Engineer: A methionine on a helix of the target sits among several side chains of our starting nanobody. The target is a DUF1795 domain-containing protein from Lachnospiraceae bacterium MD335.

Target sequence: MEVQAMENEWQRISCLGDQISLMLPFGWARPSDEVTEKKFPYHSKPQEIFADDSISRLMTFNMLEKQLQNQQVYPAIREIQKVIVHMYPESVREPARKIASGIGEAAYFSYITGGVKEDCGHIMFVVPVHEKMMLGSYHFPAAQLDGEREVFLEILQSMQIREAIEG

Starting nanobody: QVQLVESGGGLVRTGGSLRLSCAASGSLSSVVLTKWYRQAPGLQREWIATITSFGLTKYASSVEGRFTGSRENEETVYLYLNNLEPEDTAVYYCEVLDLRLEESYWGQGTQVTVSS

Computed backbone of the complex, before any changes:
């Protein structure tokens, strides 16, 4: 698996109303309204959604009003992990980790849940953006977890804050 | 002291829709999970949906695809009930689970009645 090939085909895109930018793998885009409404009916749509062409890998981003500073990322992801334990007690989970992102400290963990045809892999992560919590989620086929973790880490490391955003 | 009030129930025909709300009042230290349950006459209370403070949702198979939960704000969660059937007739309750305090709070329920 060649990391350089993915980086050479990646493109930078604005995210969350230009609050940040990040690199995405080739072929990733915002899904059509039709696909989005099917995946997230009614009032459940994330603020930002990117997916591959087949919609087999999907990443979402939401800016929350909750305050978050760099030193708080690990406690914050641990609280989210408690929620996942409660919602999916049978899930297989990896320990939460703190890591540097392109815009400061971040924290994440991965888990696997059962699916109809194949198990689902997930990574949830938090990053402070203008001292508020940005919460992300990455969904993919569970068998791809090791490879998709590397994709996630590249995206995370590529993030940049945009200065044009005022609340 | 946290109080929860469900609202939005009522009488609706088969195939109709309703929006239930769960509104919290009082100080919450950490509101991370809102759960919806229902109880039909003579049956045990049934979990039907969980909505997290960050938008992740989970549904019982009996309602998946027809019911959708969403968070309106830190105080209010909605449950949209679509394509209702007479078997959906029940009192619907919300529970707010504070995982930091390991405490749960319950509302008094809102009646949903689905006529043929």
């Amino acid at each position: 698996m060649e990391v350089q090939a993915m980086e050479n085909e990646w493109q930078r895109i604005s995210c969350l109303g230009d609050q940040i930018s990040l690199m995405l793998p080739f072929g990733w885009a915002r899904p059509s309204d039709e696909v989005t409404e099917k995946k997230f009916p009614y009032h459940s749509k994330p603020q930002e959604i990117f997916a591959d062409d087949s919609i087999s890998r999907l990443m979402t981003f939401n800016m929350l009003e909750k305050q978050l500073q760099n030193q708080q990322v690990y406690p914050a992801i641990r609280e989210i992990q408690k929620v996942i334990v409660h919602m999916y007690p049978e899930s297989v989970r990896e320990p939460a980790r703190k890591i540097a992102s392109g815009i400061g400290e971040a924290a994440y963990f991965s888990y696997i849940t059962g699916g109809v045809k194949e198990d689902c892999g997930h990574i949830m992560f938090v990053v402070p953006v203008h001292e508020k919590m940005m919460l992300g989620s990455y969904h993919f086929p569970a068998a791809q977890l090791d490879g998709e973790r590397e994709v996630f880490l590249e995206i995370l490391q590529s993030m940049q804050i945009r200065e044009a955003i005022e609340g | 002291q946290v109080q929860l009030v469900e609202s939005g129930g009522g009488l609706v025909r088969t195939g109709g829709s309703l929006r239930l709300s769960c509104a919290a009042s009082g100080s919450l230290s950490s509101v991370v999970l809102t759960k919806w349950y229902r109880q039909a006459p003579g049956l045990q209370r049934e979990w039907i949906a969980t909505i997290t403070s960050f938008g992740l949702t989970k549904y019982a198979s009996s309602v998946e695809g027809r019911f959708t939960g969403s968070r309106e704000n830190e105080e209010t969660v909605y449950l949209y009930l679509n394509n209702l059937e007479p078997e959906d007739t029940a009192v619907y309750y919300c529970e707010v689970l504070d995982l930091r305090l390991e405490e749960s709070y319950w509302g008094q329920g809102t009646q949903v009645t689905v006529s043929s």

How do they meet?

Analyst: Numbering each chain sequentially, that methionine is the target's M87. Binder CDR1 and CDR2 cover it and nearby V83 and H86, CDR3 reaches target E79 and K82, and the framework rests on target Y42 and H43. All structures and outcomes here are predictions, with no measured affinity behind them.

Engineer: Each trial mutates the best binder so far, the template. What comes of T50R and T57S in CDR2?

Analyst: The pair ranks far lower. T50 packs against target M87, whereas arginine only grazes it and H86, and binder K58 loses its hydrogen bond to M87's backbone. Position 57 is peripheral either way. A long, charged side chain may fit poorly beside the methionine.

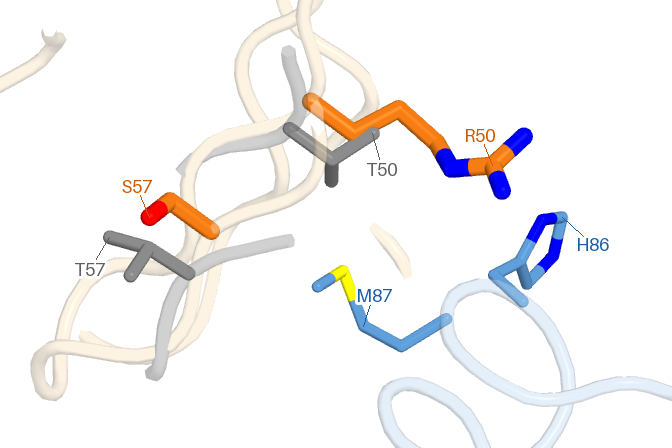
T50R and T57S near target H86 and M87, with old side chains gray, new ones orange and target residues blue. The close-ups each come from a single predicted structure, whose polar contacts are dashed; the description keeps to bonds found in a majority of the models.

Engineer: And L33H in CDR1, with T57Y?

Analyst: That scores far below the template. L33 lies against target V83, H86 and M87, but the mutant has no reliable pose, so contacts cannot say which new ring is responsible.

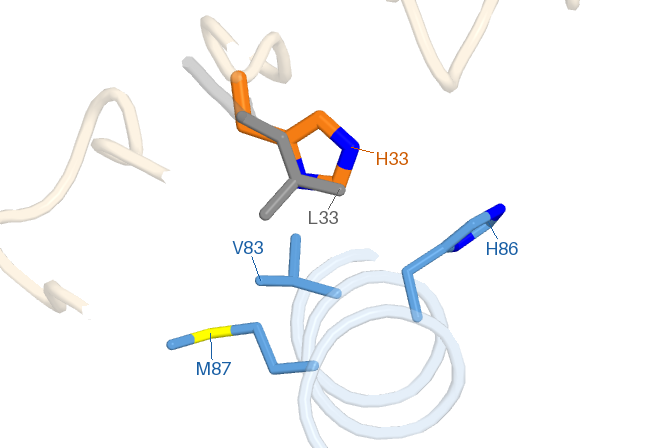
L33H beside target V83, H86 and M87.

Engineer: What about F54L and K58L, both in CDR2?

Analyst: They rank lower. Leucine at 54 keeps target I80, V83 and L135 but misses M124. At 58 it still touches M87, yet gives up Y88 and cannot make lysine's hydrogen bond. Binder T50 also leaves M87. Any of these losses could matter.

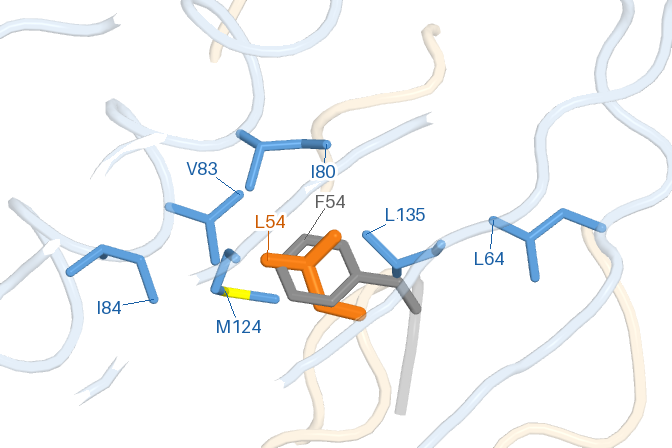
F54L among target I80, V83, M124 and L135.

Engineer: Suppose we make T50W and T57L.

Analyst: The result falls far below the template, with no dependable pose. Tryptophan may be too bulky for threonine's place against target M87, though its effect isn't isolated.

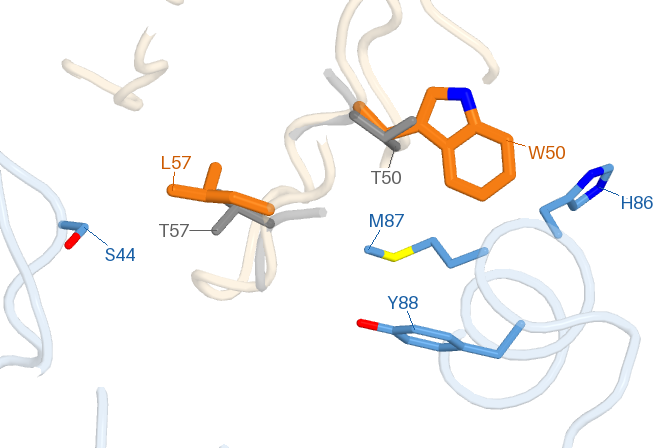
T50W and T57L near target H86, M87 and Y88.

Engineer: How do L33V and T52A fare?

Analyst: They rank higher and become the template. Valine keeps only target H86 from leucine's contacts, and alanine just brushes V83 and M87, where threonine packed. Framework Y80 gains target Y42. Smaller side chains may let the binder settle better against the helix, but that is an inference.

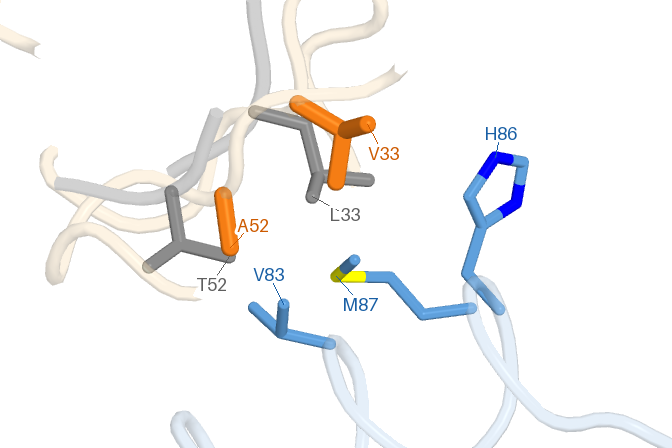
L33V and T52A facing target V83, H86 and M87.

Engineer: Next, V31I in CDR1 and R100D in CDR3?

Analyst: This trial scores below the template. Position 31 packs on target E79 before and after. R100 forms a salt bridge with E79, despite lying near positive K66. Aspartate bridges to target K82 instead, but puts a negative charge beside E79, a plausible cost. Binder S30 also loses a hydrogen bond to K66.

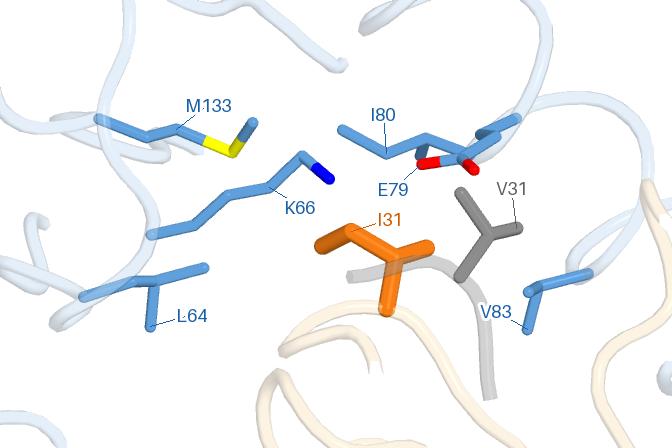
V31I near target K66, E79 and V83, with the old binder laid onto the new pose.

Engineer: And V31L with L97I in CDR3?

Analyst: Higher ranking, so both carry forward. Leucine at 31 holds target E79 and adds V83, perhaps extending the hydrophobic cover over the helix. Position 97 stays on H86. Binder F54 trades target M124 for K66, E79 and M133, while framework N82 loses a hydrogen bond to Y42.

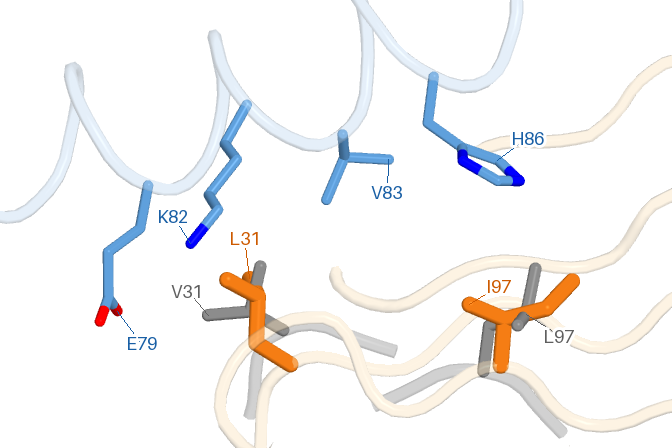
V31L and L97I by target E79, K82, V83 and H86.

Engineer: What happens with L31P and A52M?

Analyst: They score far below the template, and no pose is trustworthy. Proline could distort CDR1 where leucine meets target E79 and V83, or methionine could crowd the spot by V83 and M87.

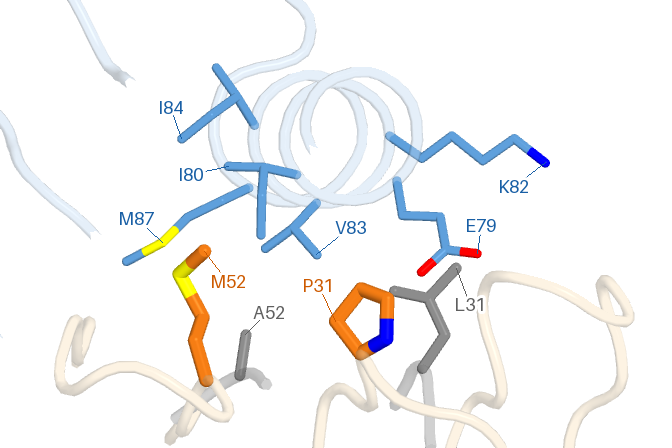
L31P and A52M near target E79, V83 and M87.

Engineer: How about S30D in CDR1, with I97H?

Analyst: The pair scores above the template and replaces it. Serine scarcely reaches target K66, whereas aspartate forms a salt bridge with it, and binder F54 leaves that lysine. Histidine packs on target H86, as isoleucine did. The charge pairing is a likely explanation, but the mutations aren't tested apart.

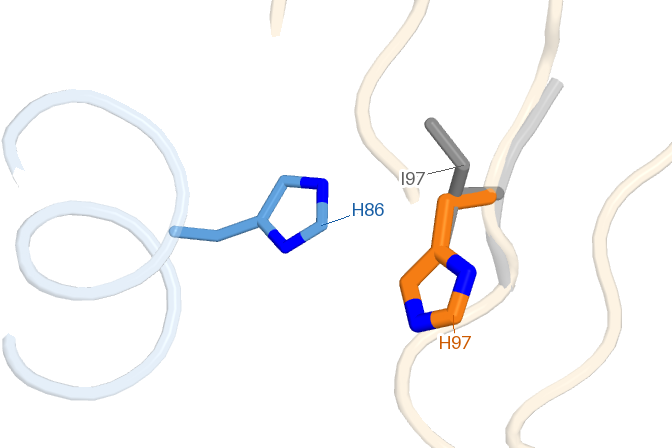
I97H against target H86.

Engineer: Then L31R and R100G?

Analyst: Those rank far lower. Arginine at 31 touches target E79 but loses V83, and glycine gives up the salt bridge to E79. The pose shifts, with binder F54 leaving E79 and M133. Moving the positive charge to CDR1 apparently doesn't compensate.

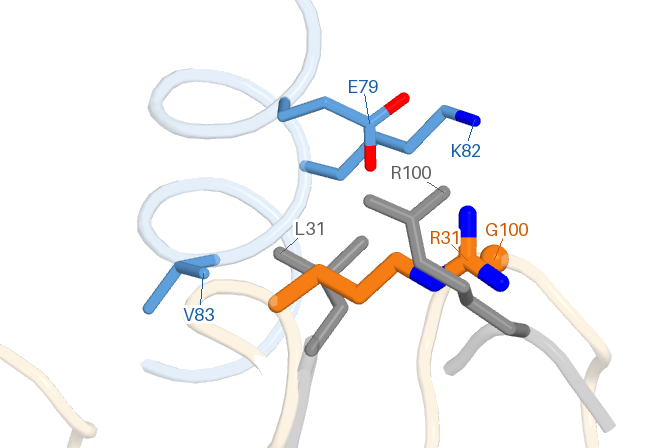
L31R and R100G around target E79, K82 and V83.

Engineer: What of D30F, with S53D in CDR2?

Analyst: It lands far below the template. Phenylalanine packs on target L64, K66 and I80, but sacrifices the salt bridge. S53 skims target V83, while aspartate finds no stable partner. Binder L31 loses V83, and F54 loses E79 and M133, so the new packing may disturb its neighbours.

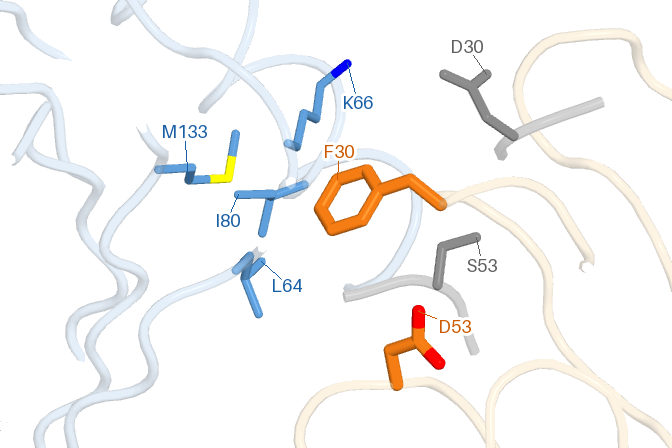
D30F and S53D with target L64, K66, I80 and M133.

Engineer: And T57R with H97G?

Analyst: Together they rank far lower. Arginine reaches target S44, where threonine merely grazed M87 and Y88. Glycine has no side chain to lay against H86, which may be the greater cost.

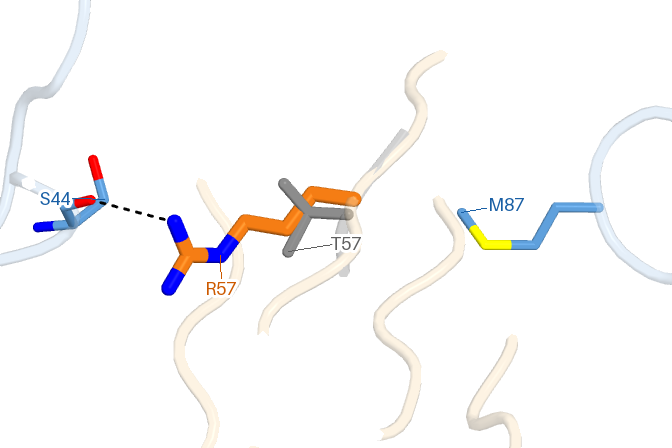
T57R near target S44 and M87.

Engineer: Where do V33P and T57I come out?

Analyst: Far below the template. Their own contacts hardly change: 33 stays on target H86, and 57 remains marginal. But the pose moves, breaking binder D30's salt bridge and taking F54 off E79 and M133. Proline may be reshaping CDR1.

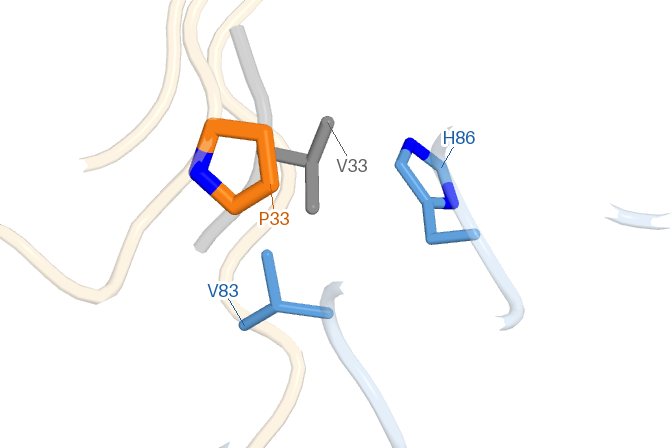
V33P beside target V83 and H86.

Engineer: What does V33L do alongside R100D?

Analyst: The combination scores far below the template. Leucine adds target M87 to H86, while aspartate again replaces the E79 salt bridge with like charges. Binder L31 loses V83, and F54 swaps E79 and M133 for M124 and L135. Both crowding and repulsion could contribute.

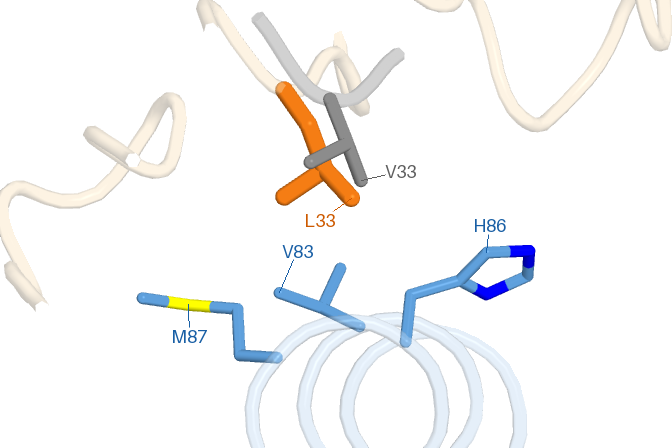
V33L by target V83, H86 and M87.

Engineer: And F54N, with L99V in CDR3?

Analyst: That ranks far lower. Phenylalanine spans target E79, I80, V83 and M133, whereas the small, polar asparagine touches only L135. At 99, valine meets K82 instead of V83 and H86. Binder L56 loses V83 and I84. Lost hydrophobic packing probably outweighs a new hydrogen bond from binder H97 to H86.

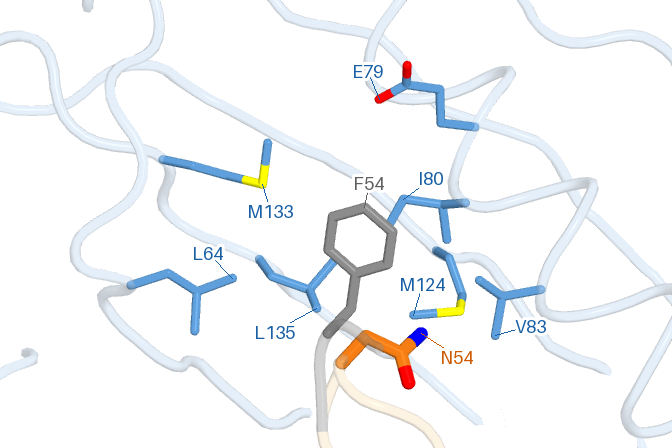
F54N among target I80, V83, M133 and L135.

Engineer: Which design is best overall?

Analyst: The template carrying S30D, V31L, L33V, T52A and L97H. It ranks far higher than the start, with a confidently predicted interface.

Final nanobody: QVQLVESGGGLVRTGGSLRLSCAASGSLSDLVVTKWYRQAPGLQREWIATIASFGLTKYASSVEGRFTGSRENEETVYLYLNNLEPEDTAVYYCEVHDLRLEESYWGQGTQVTVSS

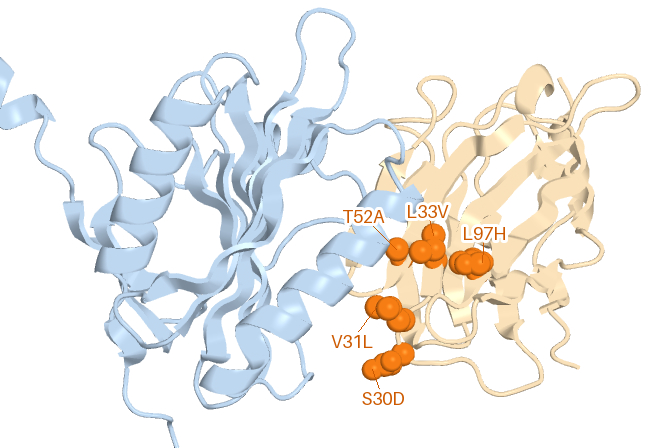
The whole final complex, with the target pale blue, the binder pale orange and side chains that differ from the start as orange spheres.

Engineer: So what does this target want from a binder?

Analyst: The predictions favor hydrophobic cover over its helix: binder F54 on I80, V83 and M133, L56 on V83, I84 and M87, and L31 and L99 on V83. They favor compact residues at binder 33, 50 and 52, a side chain at 97 that packs on target H86, and K58 hydrogen-bonded to M87's backbone. Opposite charges flank this patch, binder D30 with target K66 and binder R100 with target E79, while framework T68, Y80 and N82 rest on target Y42 and H43.

Since the mutations come in pairs, the cautions are tentative. The predictions disfavor bulk at binder 50 or 52, proline at 31 or 33, a smaller residue at 54, glycine at 97, and losing either salt bridge.